# Shaping a nanobody against HPr

A tryptophan on a helix is the most distinctive residue of this site on HPr, the phosphocarrier protein from Bacillus. Nonpolar side chains accompany it, and the wider surface is rich in acidic groups.

Target sequence: MRIEKNLIVTRKDGIYARPASEIVDGLKDYSCSVEFIFNDKKINAKSILQLMGLAVKRGAEIHVILDGEDADDALVFMQWFFK

Starting nanobody: EVQLVESGGGVVQPGRSLRLSCAASGFTSKKPPMHWVRQAPGKGLEWIGYILLPSYTEYNPSLKSLVTISRDDSTNTLYLQMNSLRAEDTAIYYCAKAGPSDDPDPSSLNFGYWGKGTLVTVSS

Predicted complex (target, then binder):
Amino acid sequence: MRIEKNLIVTRKDGIYARPASEIVDGLKDYSCSVEFIFNDKKINAKSILQLMGLAVKRGAEIHVILDGEDADDALVFMQWFFK
Amino acid sequence: EVQLVESGGGVVQPGRSLRLSCAASGFTSKKPPMHWVRQAPGKGLEWIGYILLPSYTEYNPSLKSLVTISRDDSTNTLYLQMNSLRAEDTAIYYCAKAGPSDDPDPSSLNFGYWGKGTLVTVSS
Repeated sequence: MRIEKNLIVTRKDGIYARPASEIVDGLKDYSCSVEFIFNDKKINAKSILQLMGLAVKRGAEIHVILDGEDADDALVFMQWFFK
Repeated sequence: EVQLVESGGGVVQPGRSLRLSCAASGFTSKKPPMHWVRQAPGKGLEWIGYILLPSYTEYNPSLKSLVTISRDDSTNTLYLQMNSLRAEDTAIYYCAKAGPSDDPDPSSLNFGYWGKGTLVTVSS
């Protein structure tokens, strides 16, 4: 199952140290691959170093690609993380 | 099949505390985001809060001083701790889970999966 979705980064600290670690912690329970695309960079959302290197600020739009058997549940996690 | 079963409701005196449980099963992941919602007699649904991670919970601002949501990963059990209960906290309490097609908006209360509810009565 492959899902693509655009999400707005609503966390006040963007995707920096604490939100990045929370994303990795939440996503580790899912078997699907999860990639973020921002400013033409594609990164592994399960890597805290790659997430922080993306330097996404609050209000930015990211493209999320999820591929695997639990991609829909991982999308629910990301949607509520950025609600 | 997703199944959610609440328990722990009953009659409790004002000022006391109560912990509700929600047994959850049938998920592909073991730790999906989970919500608590309540409905007082003759009232609409009121979102209480959710747990996204052990370190990440959010609450309805009107209730956040009274409630704590937690989860025991080893038993797949969601908890709602309620403190200093008042008569106005009398309600049916539900646990719920959103699906990927649902808007991530607590005010919509449009969750794809709901438990049957457990009744809490706060009475002298």

All structures and binding effects here come from computation, and none has been measured. Each trial mutates the parent, meaning the best design so far, and mutations carry forward only where stated. Initially, all three binding loops, CDR1 to CDR3, meet the target's tryptophan, Trp80.

## Trial 1: Ser29 to Phe

With Ser29 mutated to Phe, the nanobody is predicted to bind far more weakly. The small CDR1 serine lies against target Tyr30, whereas the variant cannot be placed reliably. There may be no room for a ring.

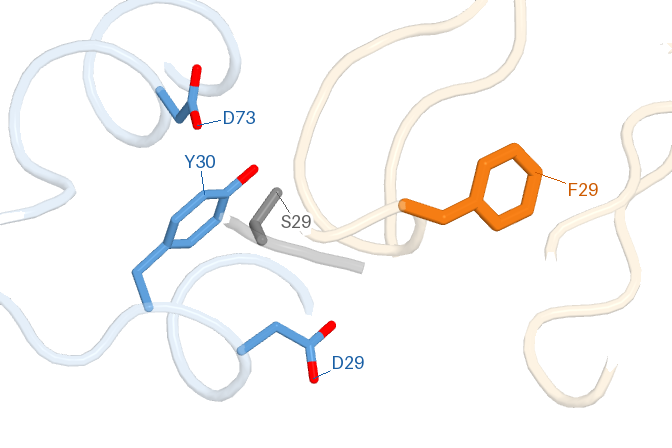
Ser29 (gray) to Phe (orange), overlaid on the parent's pose, with target Asp29, Tyr30 and Asp73 in blue. Each close-up shows one of several predicted models, with close polar atoms joined by dashes; the text counts only contacts that most of the models share.

## Trial 2: Phe111 to Trp

Phe111 to Trp is predicted to be tolerated, without a gain. Either ring at this CDR3 position meets target Trp80, so the extra aromatic surface seems to add little.

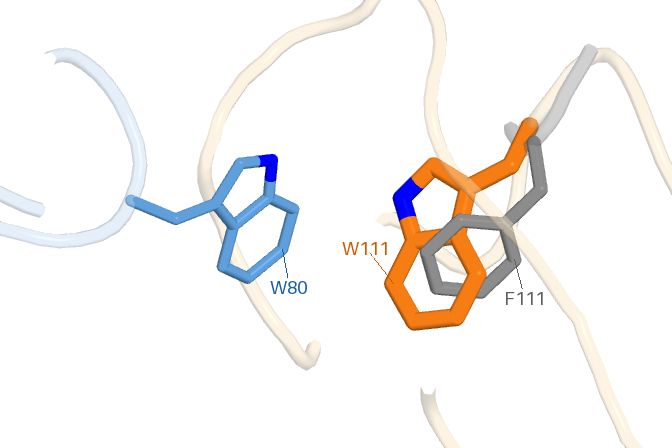
Phe111 to Trp beside target Trp80.

## Trial 3: Gly99 to Leu and Ser101 to Asn

Together, Gly99 to Leu and Ser101 to Asn outperform the parent in silico, and both carry forward. In CDR3, Leu99 only grazes target Val76, much as glycine did. Asn101 forms a backbone hydrogen bond to target Gln79, where serine had no lasting contact. Elsewhere, binder Tyr56 gains contact with target Phe81. This trial cannot divide the credit.

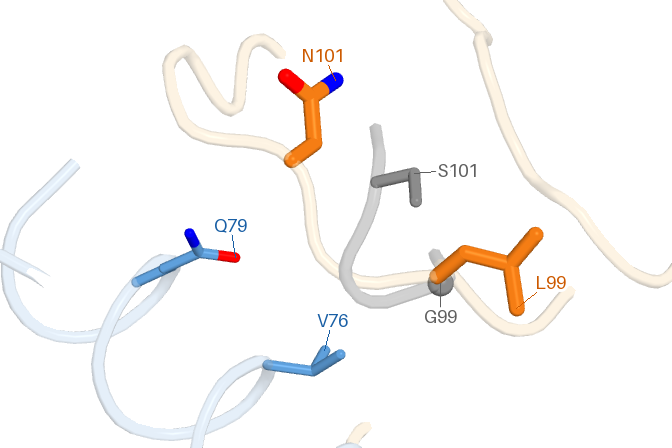
Gly99 to Leu and Ser101 to Asn, with target Val76 and Gln79.

## Trial 4: Lys31 to Leu

Computed binding goes up with Lys31 to Leu, which joins the parent. A salt bridge to target Asp29 disappears, and leucine merely brushes target Tyr30. However, binder Lys30 now reaches target Asp29 and the Asp25 backbone, while binder Ser29 switches its hydrogen bond from target Asp73 to Asp70. The benefit probably comes from CDR1 settling differently.

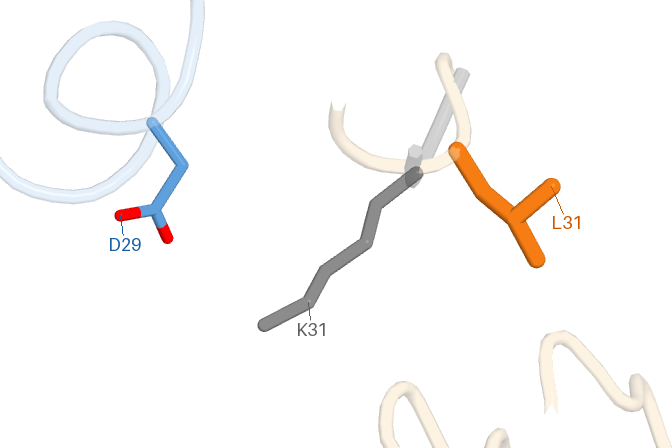
Lys31 to Leu near target Asp29.

## Trial 5: Lys30 to Tyr and Leu53 to Lys

The modelled interaction gets much weaker with Lys30 to Tyr and Leu53 to Lys. The tyrosine loses lysine's hydrogen bonds to the backbone of target Asp25 and Gly26. In CDR2, Lys53 bonds to the backbone of target Glu22 but gives up leucine's nonpolar contact with target Phe77. Either loss could matter.

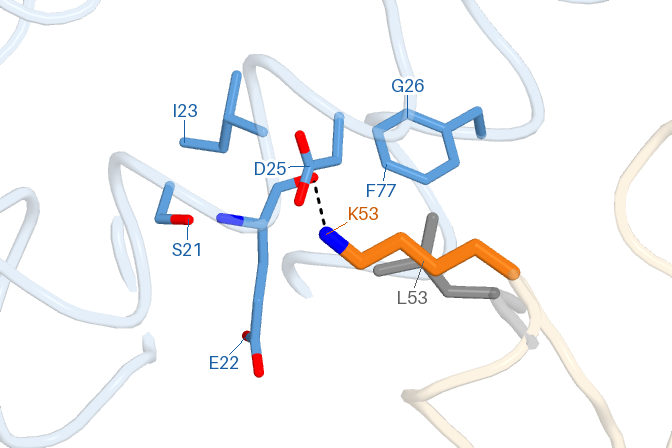
Leu53 to Lys among target Glu22, Asp25 and Phe77.

## Trial 6: Leu53 to Tyr and Leu99 to Ile

Leu53 to Tyr combined with Leu99 to Ile underperforms in silico. Tyr53 still touches target Glu22 and Phe77 but leaves Asp25, and Ile99 stays as marginal to target Val76 as leucine was. The bulkier ring may fit less well, although neither mutation is isolated.

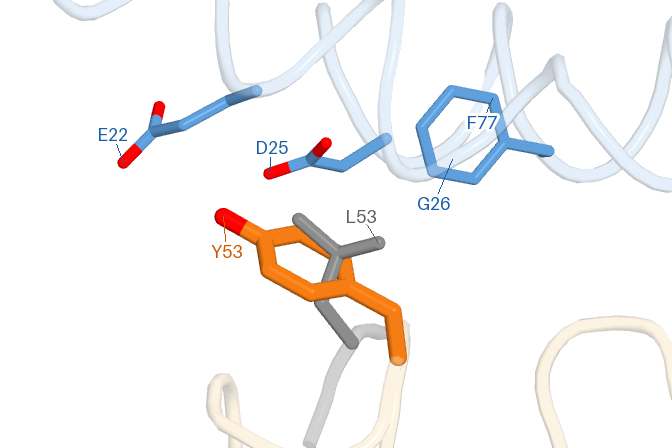
Leu53 to Tyr with target Glu22, Asp25 and Phe77.

## Trial 7: Lys97 to Asn and Pro100 to Asp

Pairing Lys97 to Asn with Pro100 to Asp is predicted to be very damaging. In the parent's CDR3, Lys97 forms a salt bridge with target Asp73, and Pro100 rests against target Asp72, Leu75 and Val76. The variant has no dependable placement. Removing a positive charge and adding a negative one plausibly suits this acidic stretch poorly.

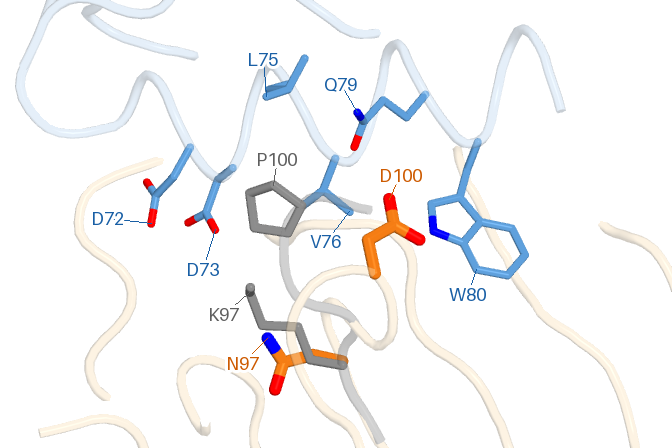
Lys97 to Asn and Pro100 to Asp, overlaid on the parent's pose, near target Asp72, Asp73, Leu75 and Val76.

## Trial 8: His35 to Met

Changing His35 to Met makes computed binding go down. Both side chains reach target Trp80 from CDR1, but binder Tyr50, Glu58 and Pro104 lose contact with target Lys83. A flexible chain may support the tryptophan less well than a flat ring.

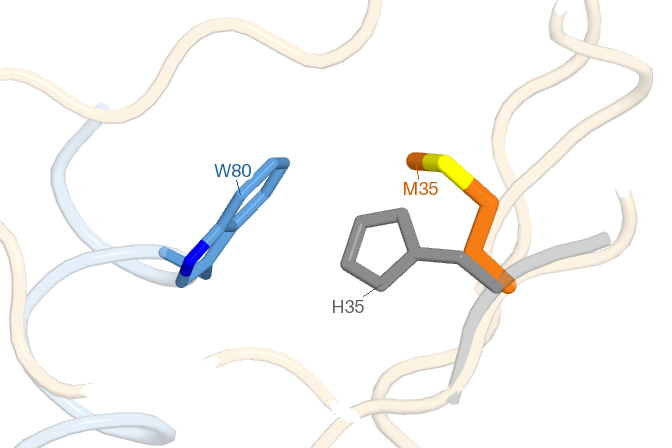
His35 to Met beside target Trp80.

## Trial 9: His35 to Phe

The His35 to Phe variant is predicted to bind more tightly and becomes the parent. Phenylalanine keeps histidine's contact with target Trp80, and its larger, less polar ring probably matches the indole better. Binder Tyr56 gains a hydrogen bond to target Arg11 and contact with Phe81. The salt bridge from binder Glu58 to target Lys83 vanishes, as it did with methionine, so it appears dispensable.

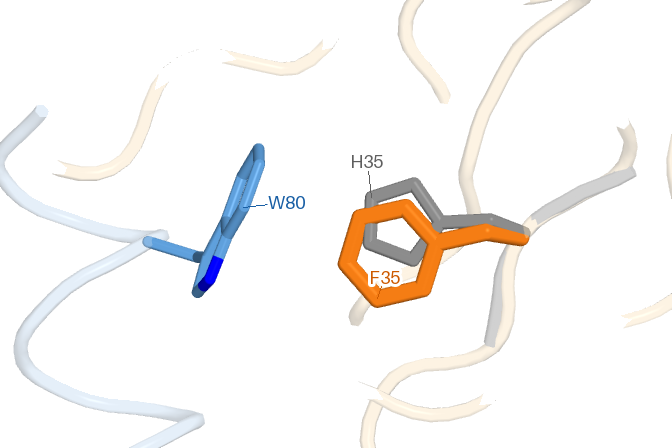
His35 to Phe beside target Trp80.

## Trial 10: Lys30 to Arg

Lys30 to Arg leaves computed binding about level. Arginine adds a salt bridge with target Asp29 and keeps the hydrogen bond to the Asp25 backbone, but loses the one to Gly26. These changes may cancel.

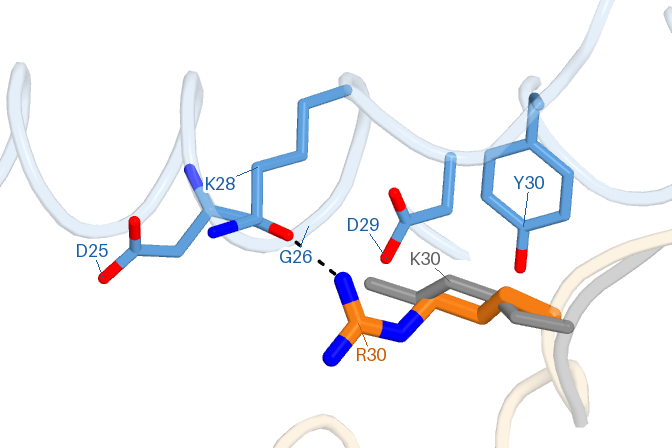
Lys30 to Arg with target Asp25, Gly26, Asp29 and Tyr30.

## Trial 11: Phe35 to Leu and Tyr50 to Phe

A design with Phe35 to Leu and Tyr50 to Phe underperforms badly in silico. Both parent residues touch target Trp80, and Tyr50, in CDR2, also meets Lys83. The variant's position is uncertain, so its contacts cannot show whether the missing ring or the missing hydroxyl matters more.

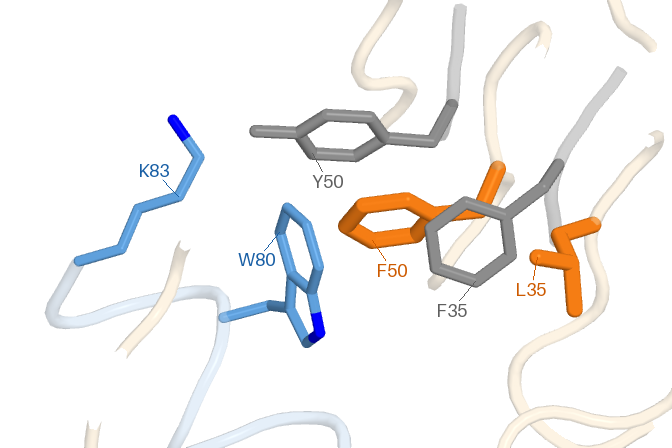
Phe35 to Leu and Tyr50 to Phe, with target Trp80 and Lys83.

## Trial 12: Phe35 to Lys

Computed binding drops sharply with Phe35 to Lys. The ring facing target Trp80 is gone, and no trustworthy arrangement of the complex emerges. Placing a charge in this nonpolar setting is probably costly.

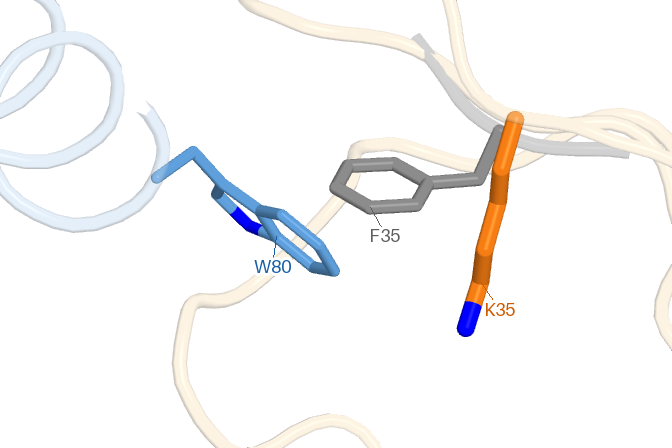
Phe35 to Lys beside target Trp80.

## Trial 13: Thr28 to Val

Thr28 to Val is predicted to be neutral. Valine sits against target Glu69 and Asp70, which the CDR1 threonine only skims. A nonpolar group presumably gains little from touching acidic residues.

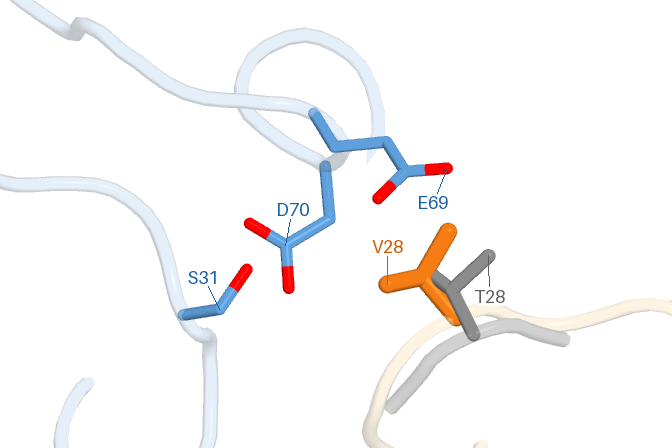
Thr28 to Val near target Ser31, Glu69 and Asp70.

## Trial 14: Pro33 to Leu

With Pro33 to Leu, the modelled interaction gets weaker. Proline lies against target Val76 and Phe77, while leucine trades Phe77 for Trp80. Binder Ser29 and Lys30 also lose some packing, suggesting that CDR1 shifts.

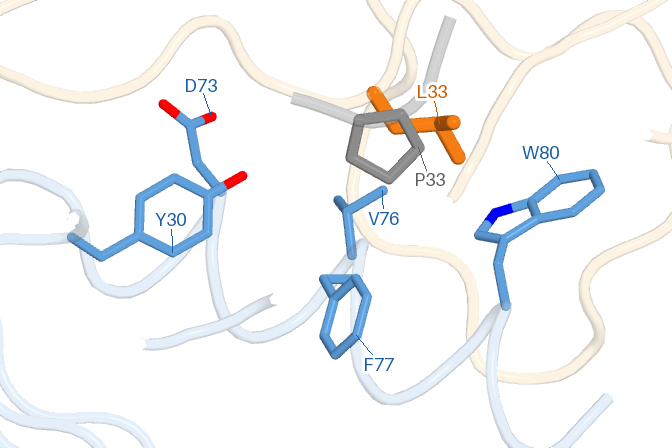
Pro33 to Leu with target Val76, Phe77 and Trp80.

## Trial 15: Pro33 to Met

Mutating Pro33 to Met is predicted to be severely damaging. Methionine likewise exchanges target Phe77 for Trp80, and binder Phe111 loses its own contact with Trp80. Longer side chains here may crowd the residues around the tryptophan.

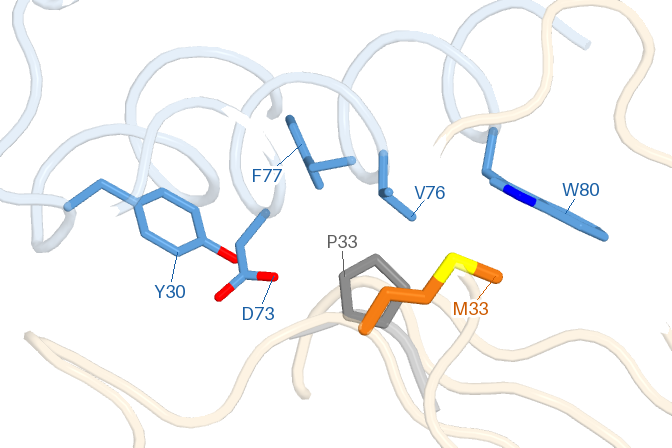
Pro33 to Met with target Val76, Phe77 and Trp80.

## Trial 16: Pro32 to Ile

The Pro32 to Ile variant is predicted to bind much more weakly. Contact with target Asp73 survives, but binder Ser29 and Lys30 lose their hydrogen bonds, and new bonds elsewhere to target Lys83 do not compensate. Proline restricts backbone rotation, so it likely holds CDR1 in shape.

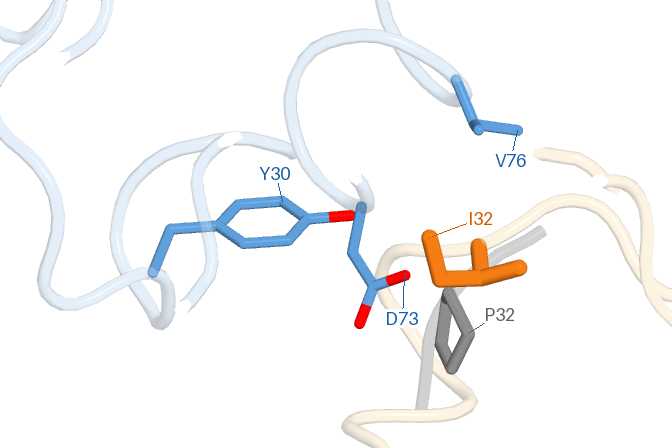
Pro32 to Ile near target Tyr30, Asp73 and Val76.

## Trial 17: Phe111 to Arg

Phe111 to Arg greatly weakens the modelled interaction. Phenylalanine leans on target Trp80, whereas arginine finds no stable partner. Since tryptophan is tolerated here, the position appears to need an aromatic or similarly nonpolar surface.

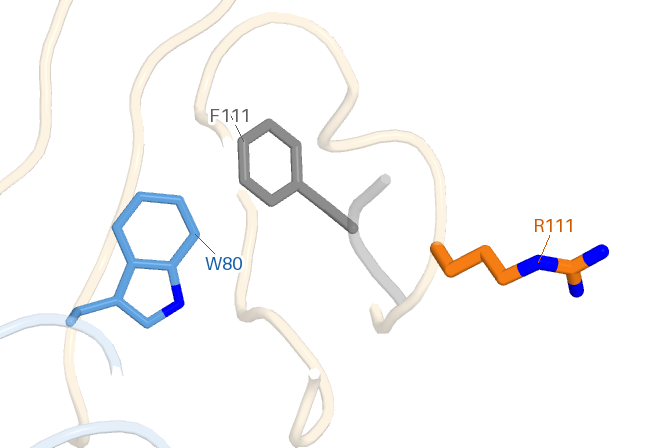
Phe111 to Arg beside target Trp80.

## Trial 18: Asn101 to Ser

Returning Asn101 to Ser lowers computed binding. Both residues make the backbone hydrogen bond to target Gln79, so that contact does not explain the difference. Losses elsewhere, including binder Phe111 against target Trp80, suggest an indirect effect on loop shape. This supports a role for Asn101 in trial 3, while leaving that of Leu99 unresolved.

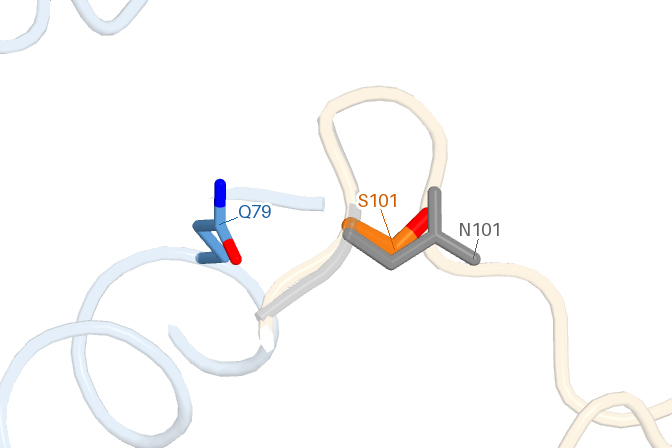
Asn101 to Ser beside target Gln79.

## The final design

The best design is the parent from trial 9, carrying Lys31 to Leu, His35 to Phe, Gly99 to Leu and Ser101 to Asn. It is predicted to bind far more tightly than the starting nanobody, and its interface is modelled with confidence.

Final sequence: EVQLVESGGGVVQPGRSLRLSCAASGFTSKLPPMFWVRQAPGKGLEWIGYILLPSYTEYNPSLKSLVTISRDDSTNTLYLQMNSLRAEDTAIYYCAKALPNDDPDPSSLNFGYWGKGTLVTVSS

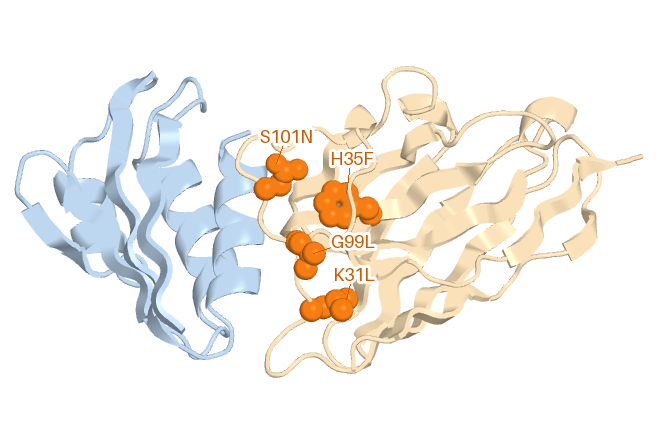
The final complex, with the target pale blue, the binder pale orange and the mutated side chains as orange spheres.

## What HPr wants from a binder

The predictions favor surrounding target Trp80 with rings: phenylalanine at binder position 35 and phenylalanine or tryptophan at 111, alongside Tyr50, Pro104 and Pro106. Nearby, the binder's nonpolar Pro33, Leu52, Leu53 and Pro100 cover the patch formed by target Val76, Phe77 and Phe81.

On the polar part of the site, they favor a small Ser29 and lysine or arginine at binder position 30, with Pro32 apparently positioning their hydrogen bonds. Binder Lys97 pairs with target Asp73, while Leu31 and Asn101 seem to help indirectly.

The models argue against positive charges at binder positions 35 and 111, a bulky ring at 29, and replacing Pro32 or Pro33 with larger side chains. Paired mutations also suggest caution at 53, 97 and 100. An added salt bridge alone is no assurance of tighter predicted binding, so judge each mutation by what happens to its neighbors too.